The binder covers a patch of a bacterial octanoyltransferase where a helix, neighbouring strands and a loop meet. Alanines on the helix lie beside leucine, valine and aromatic side chains, forming a nonpolar surface accompanied by charged arginines and aspartates. The loop also offers backbone groups for hydrogen bonding.

Target sequence: MSMVVRTLGRVDYLATVQAMQDYTARRGPQDPDLLWLCEHDRLYTQGLAGQDRHVLAPGDIPVLQSNRGGQVTFHGPGQVVAYPLIDLRRAGYYVKEYVYRIEEAVIRCLAQWGVTGHRVAGAPGIYVRPDDPGGHALLPLRPPKSPGTPAPAPDFQGLGKIAALGVKVSRHCSYHGVALNVAMDLEPFARINPCGYAGLRTVDLSTIGVRLRWDEAAQLLGRQLCIWLAP

The binder is a nanobody with three variable loops, CDR1 to CDR3, on a supporting framework.

Starting sequence: EVQLLESGGGEVQPGGSLRLSCAASGFLSDFTMLSWYRQAPGKQREWVSTIIGDDLIYYAESVKGRFTISRDNAKNTLYLQMSSLRAEDTAVYYCAASGGGSGGSRSRIYWGQGTLVTVKP

Residues are numbered sequentially along each chain, not by an antibody convention. All structures and outcomes here are a model's predictions, plausible but untested by experiment. Each trial makes one replacement in the baseline, the best design so far.

Problem: Binder Gly99, in CDR3, forms a backbone-to-backbone hydrogen bond with target Arg10. What does Gly99→Ile do?

Solution: Computed binding goes down, so glycine stays. The variant has no reliable placement on the target. A branched side chain may hinder the backbone shape that this bond requires.

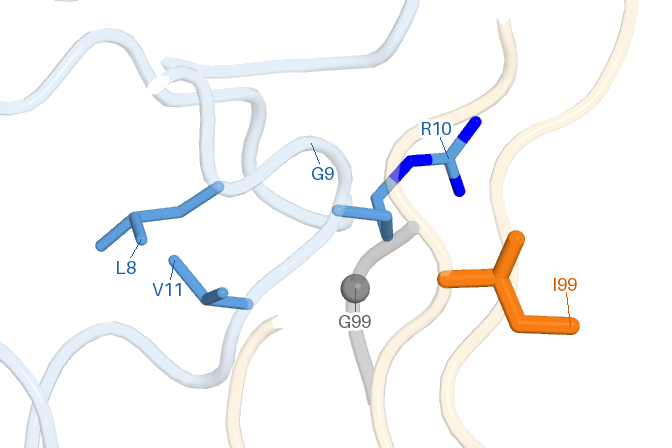
Gly99→Ile beside target Leu8, Gly9, Arg10 and Val11, with the old residue gray, the new one orange and the target blue. Here and below, any dashes link polar atoms that lie close in one sampled model; the discussion ignores those that don't recur across predictions.

Problem: Binder Tyr58, in CDR2, rests against target Ala19, Asp22, Tyr23, Arg26 and Trp36. How does Tyr58→Phe fare?

Solution: Computed binding goes up sharply, and Phe58 enters the baseline. The ring keeps all those contacts except Arg26. This largely nonpolar site probably suits a ring with no hydroxyl to pull away from water.

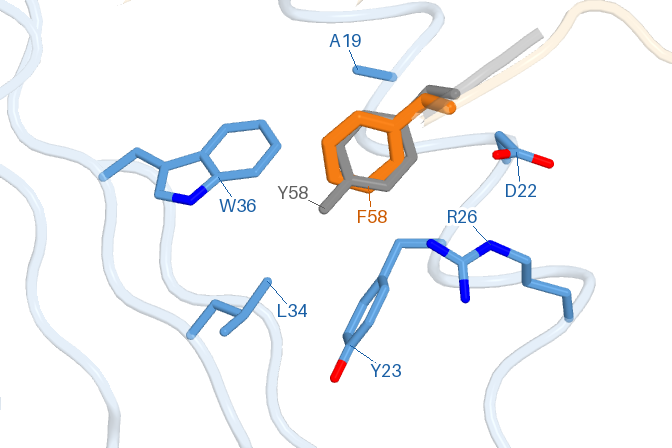
Tyr58→Phe among target Ala19, Asp22, Tyr23, Arg26 and Trp36.

Problem: Binder Thr50, in CDR2, only grazes target Ala15. What follows from Thr50→Lys?

Solution: The replacement sends computed binding far down, and threonine remains. No dependable complex emerges. Lysine is likely too long and too charged for the space facing the alanine.

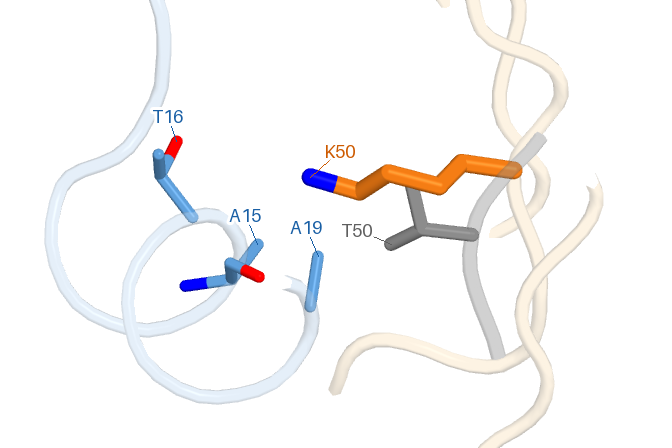
Thr50→Lys near target Ala15, Thr16 and Ala19.

Problem: Binder Phe58 contacts target Ala19, Asp22, Tyr23 and Trp36. What is the effect of Phe58→Trp?

Solution: Computed binding goes down steeply, so the baseline keeps phenylalanine. The nanobody's position becomes uncertain. Taken with the tyrosine result, this suggests a site sized for a single plain ring.

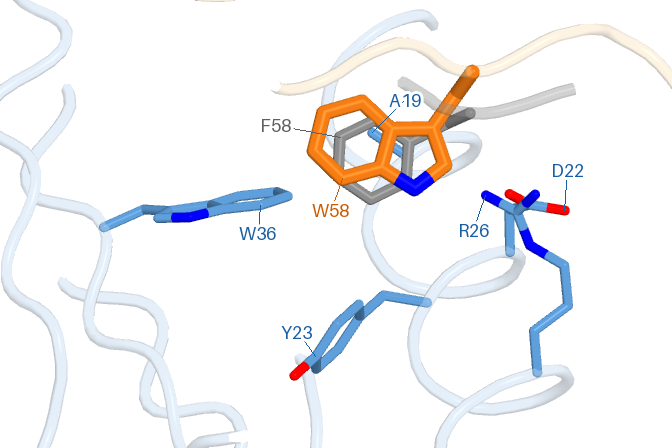
Phe58→Trp with target Ala19, Asp22, Tyr23 and Trp36.

Problem: Binder Ser35, in CDR1, lightly brushes target Ala15. How does Ser35→Met compare?

Solution: Serine stays, as computed binding goes down a long way. Methionine still hardly meets Ala15, while binder Phe58 and Tyr59 lose contacts with target Asp22, and binder Ile109 leaves target Val11. The added bulk may shift the interface.

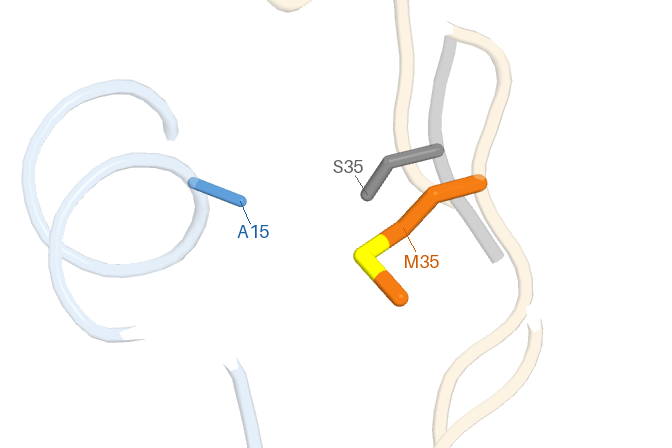
Ser35→Met next to target Ala15.

Problem: Binder Ser107, in CDR3, hydrogen-bonds through its backbone to target Arg10. What happens with Ser107→Ala?

Solution: Computed binding holds about level, and the baseline is unchanged. Alanine only skims Arg10, binder Arg106 approaches that like charge, and binder Gly100 loses its backbone bond to target Leu8. These apparently unfavorable shifts do not explain the even result.

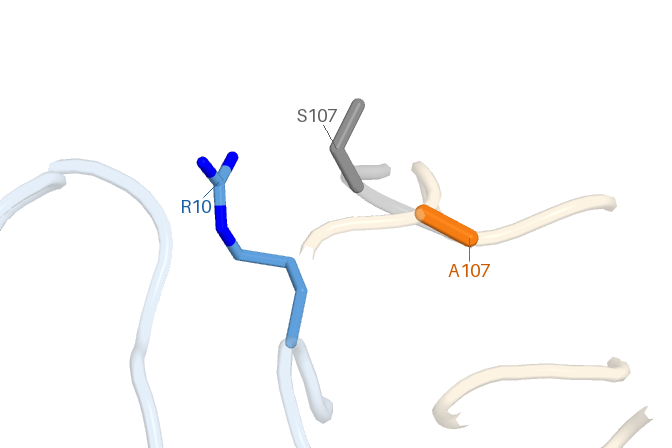
Ser107→Ala beside target Arg10.

Problem: Binder Ser98, in CDR3, lies against target Val11. Which way does Ser98→Phe go?

Solution: Computed binding goes down, and serine is retained. Phenylalanine touches target Val11 and Asp12, but binder Ile109 loses its own contact with Val11. The ring may crowd a spot better suited to a small, unbranched residue.

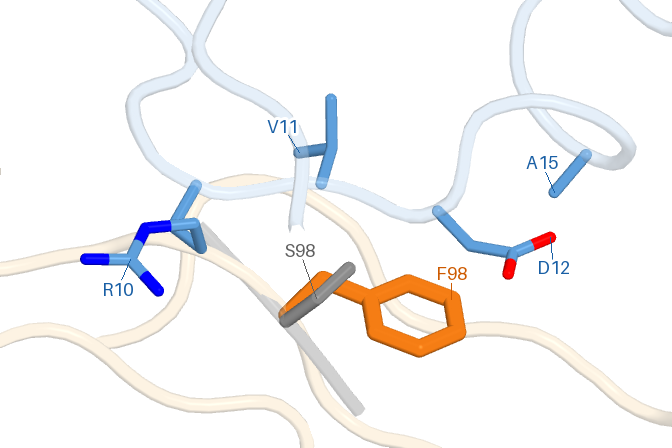
Ser98→Phe near target Arg10, Val11, Asp12 and Ala15.

Problem: Binder Met33, in CDR1, spans target Val11, Ala15 and Thr16. What comes of Met33→Asn?

Solution: With asparagine, computed binding goes down, so methionine stays. Asn33 scarcely reaches Val11. Binder Ile52, Leu56 and Ser98 gain contacts, but binder Thr32 and Tyr37 lose hydrogen bonds and Phe58 leaves target Asp22. A short polar amide probably cannot replace methionine's nonpolar packing.

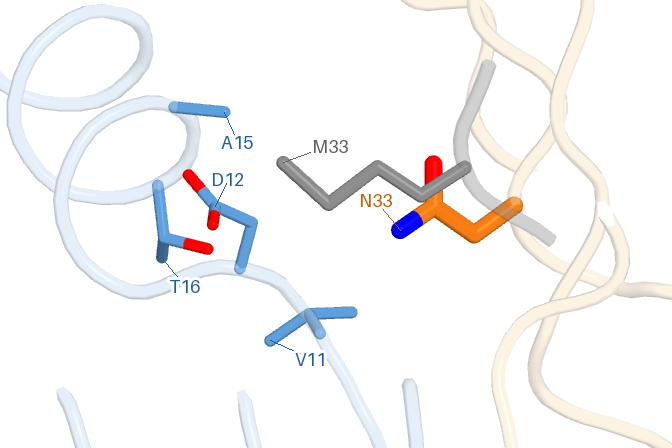
Met33→Asn facing target Val11, Asp12, Ala15 and Thr16.

Problem: Binder Tyr59, in CDR2, makes a backbone hydrogen bond to target Asp22. What does Tyr59→Phe do?

Solution: Computed binding is essentially unchanged, and the baseline keeps tyrosine. Phenylalanine makes the same backbone bond, which suggests that the hydroxyl contributes little.

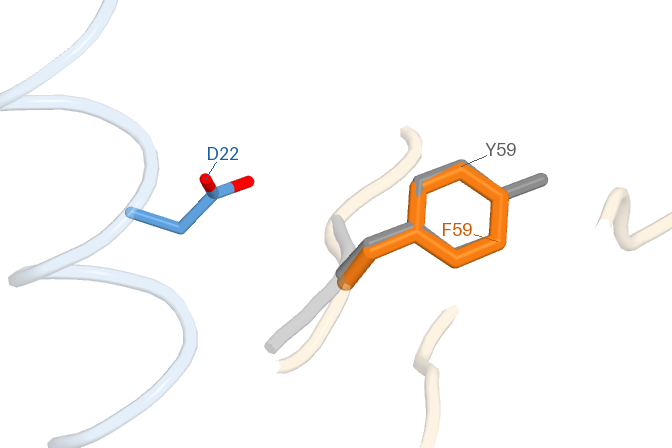
Tyr59→Phe alongside target Asp22.

Problem: Binder Ile52, in CDR2, sits against target Leu8 and Trp36. How does Ile52→Glu fare?

Solution: Computed binding goes down heavily, leaving isoleucine in place. The model finds no convincing arrangement for the pair. Burying a negative charge against these nonpolar side chains is likely costly, even with target Arg6 nearby.

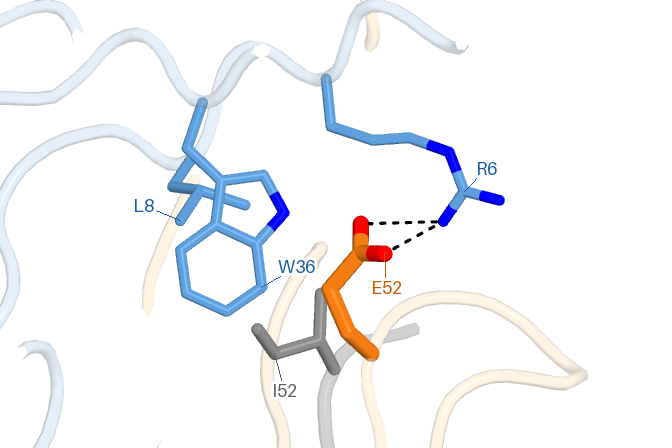
Ile52→Glu with target Arg6, Leu8 and Trp36.

Problem: Binder Leu56, in CDR2, leans on target Arg6. What results from Leu56→Ile?

Solution: Leucine stays, because computed binding goes far down. The variant cannot be placed with confidence, so its contacts offer no explanation. Moving the branch closer to the backbone may disturb the shape of CDR2.

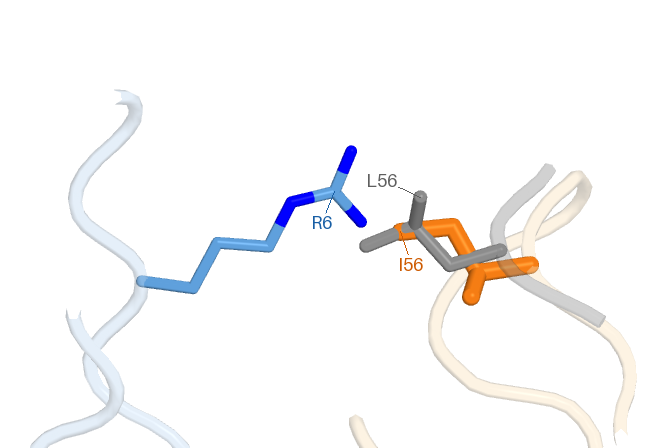
Leu56→Ile next to target Arg6.

Problem: Binder Gly100, in CDR3, shares a backbone-to-backbone hydrogen bond with target Leu8. What is the effect of Gly100→Arg?

Solution: Computed binding goes up, and Arg100 joins Phe58 in the baseline. Arginine makes no lasting contact with the target, but binder Ser107 now packs against target Arg10. The benefit may be indirect, through a reshaped or less flexible CDR3.

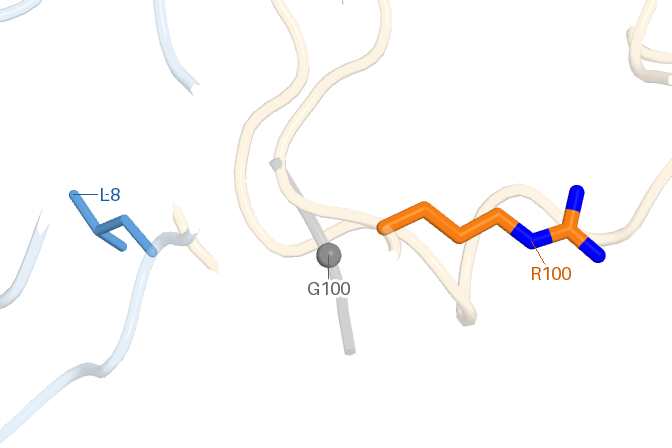
Gly100→Arg near target Leu8.

Problem: In this baseline, binder Ser98 still touches target Val11. How does Ser98→Val compare?

Solution: Computed binding goes down sharply, so serine remains. No trustworthy bound structure results. Valine and phenylalanine both add bulk and remove a hydroxyl, so size, polarity or both may matter here.

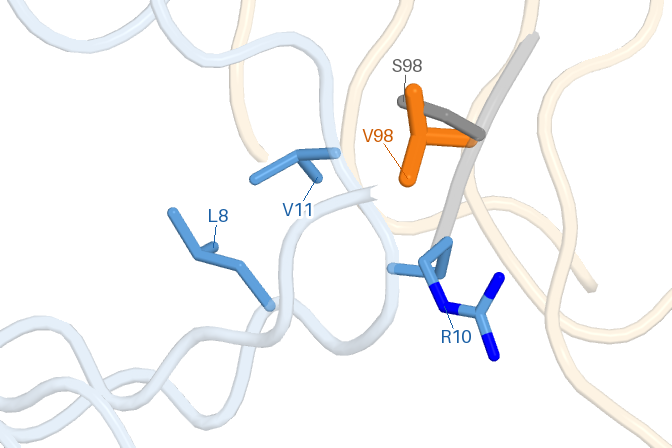
Ser98→Val laid onto the baseline's pose, with target Leu8, Arg10 and Val11.

Problem: Binder Ile57, in CDR2, hydrogen-bonds through its backbone to target Arg26. What happens with Ile57→Leu?

Solution: Computed binding goes up greatly, and Leu57 is carried forward. The Arg26 bond persists, while binder Tyr37 and Ser98 gain hydrogen bonds to the backbones of target Ala15 and Asp12, respectively. Binder Met33 loses contact with target Ala15, as does binder Ile109 with target Val11. Leucine may let the nanobody settle differently across the site.

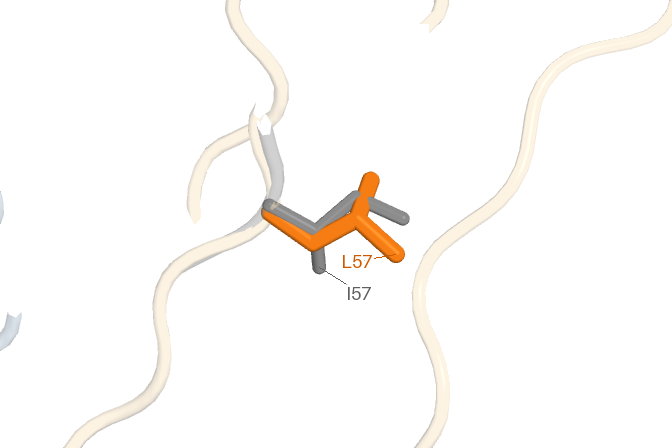
Ile57→Leu, with no target residue close enough to be drawn.

Problem: Binder Gly101, in CDR3, forms a backbone-to-backbone hydrogen bond with target Arg10. What follows from Gly101→Tyr?

Solution: This takes computed binding far down, and glycine is kept. Tyrosine lacks the Arg10 bond and merely brushes target Gly9, while binder Ser98 loses its bond to target Asp12. Glycine probably allows a close backbone approach that the ring prevents.

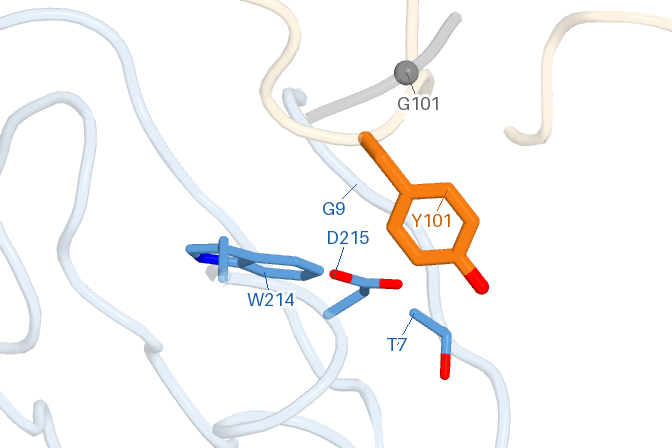
Gly101→Tyr among target Thr7, Gly9, Trp214 and Asp215.

The best design overall combines Tyr58→Phe, Gly100→Arg and Ile57→Leu. Its computed binding is far above that of the starting design, and its interface is predicted with confidence.

Final sequence: EVQLLESGGGEVQPGGSLRLSCAASGFLSDFTMLSWYRQAPGKQREWVSTIIGDDLLFYAESVKGRFTISRDNAKNTLYLQMSSLRAEDTAVYYCAASGRGSGGSRSRIYWGQGTLVTVKP

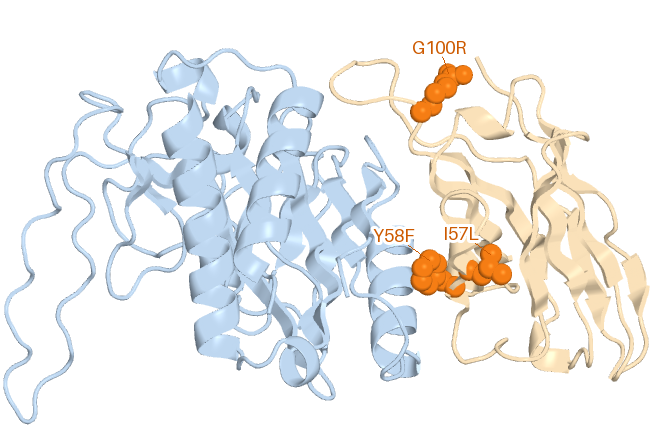
The whole final complex, with the target pale blue, the binder pale orange and the side chains that differ from the start as orange spheres.

Against this target, the predictions favor closely fitted nonpolar side chains on the binder: Phe58 against target Ala19, Tyr23 and Trp36, Ile52 against target Leu8 and Trp36, and Met33 against target Val11 and Thr16. Shape matters even between isomers, with leucine preferred to isoleucine at binder positions 56 and 57. Other modelled contacts go untested in these trials: binder Trp47 lies on the target helix, binder Tyr37 bonds to target Asp12, and binder Asp55 and Lys64 form salt bridges with target Arg6 and Asp22, respectively.

Along the target loop, the predictions favor small binder residues, with Ser98 bonding to the backbone of target Asp12, and Gly99 and Gly101 to that of target Arg10. Binder position 100 does better with arginine, while positions 59 and 107 tolerate losing a hydroxyl. The predictions disfavor added bulk at binder positions 35, 98, 99 and 101, lysine at 50, glutamate at 52, a short polar side chain at 33, and a larger or hydroxyl-bearing ring at 58.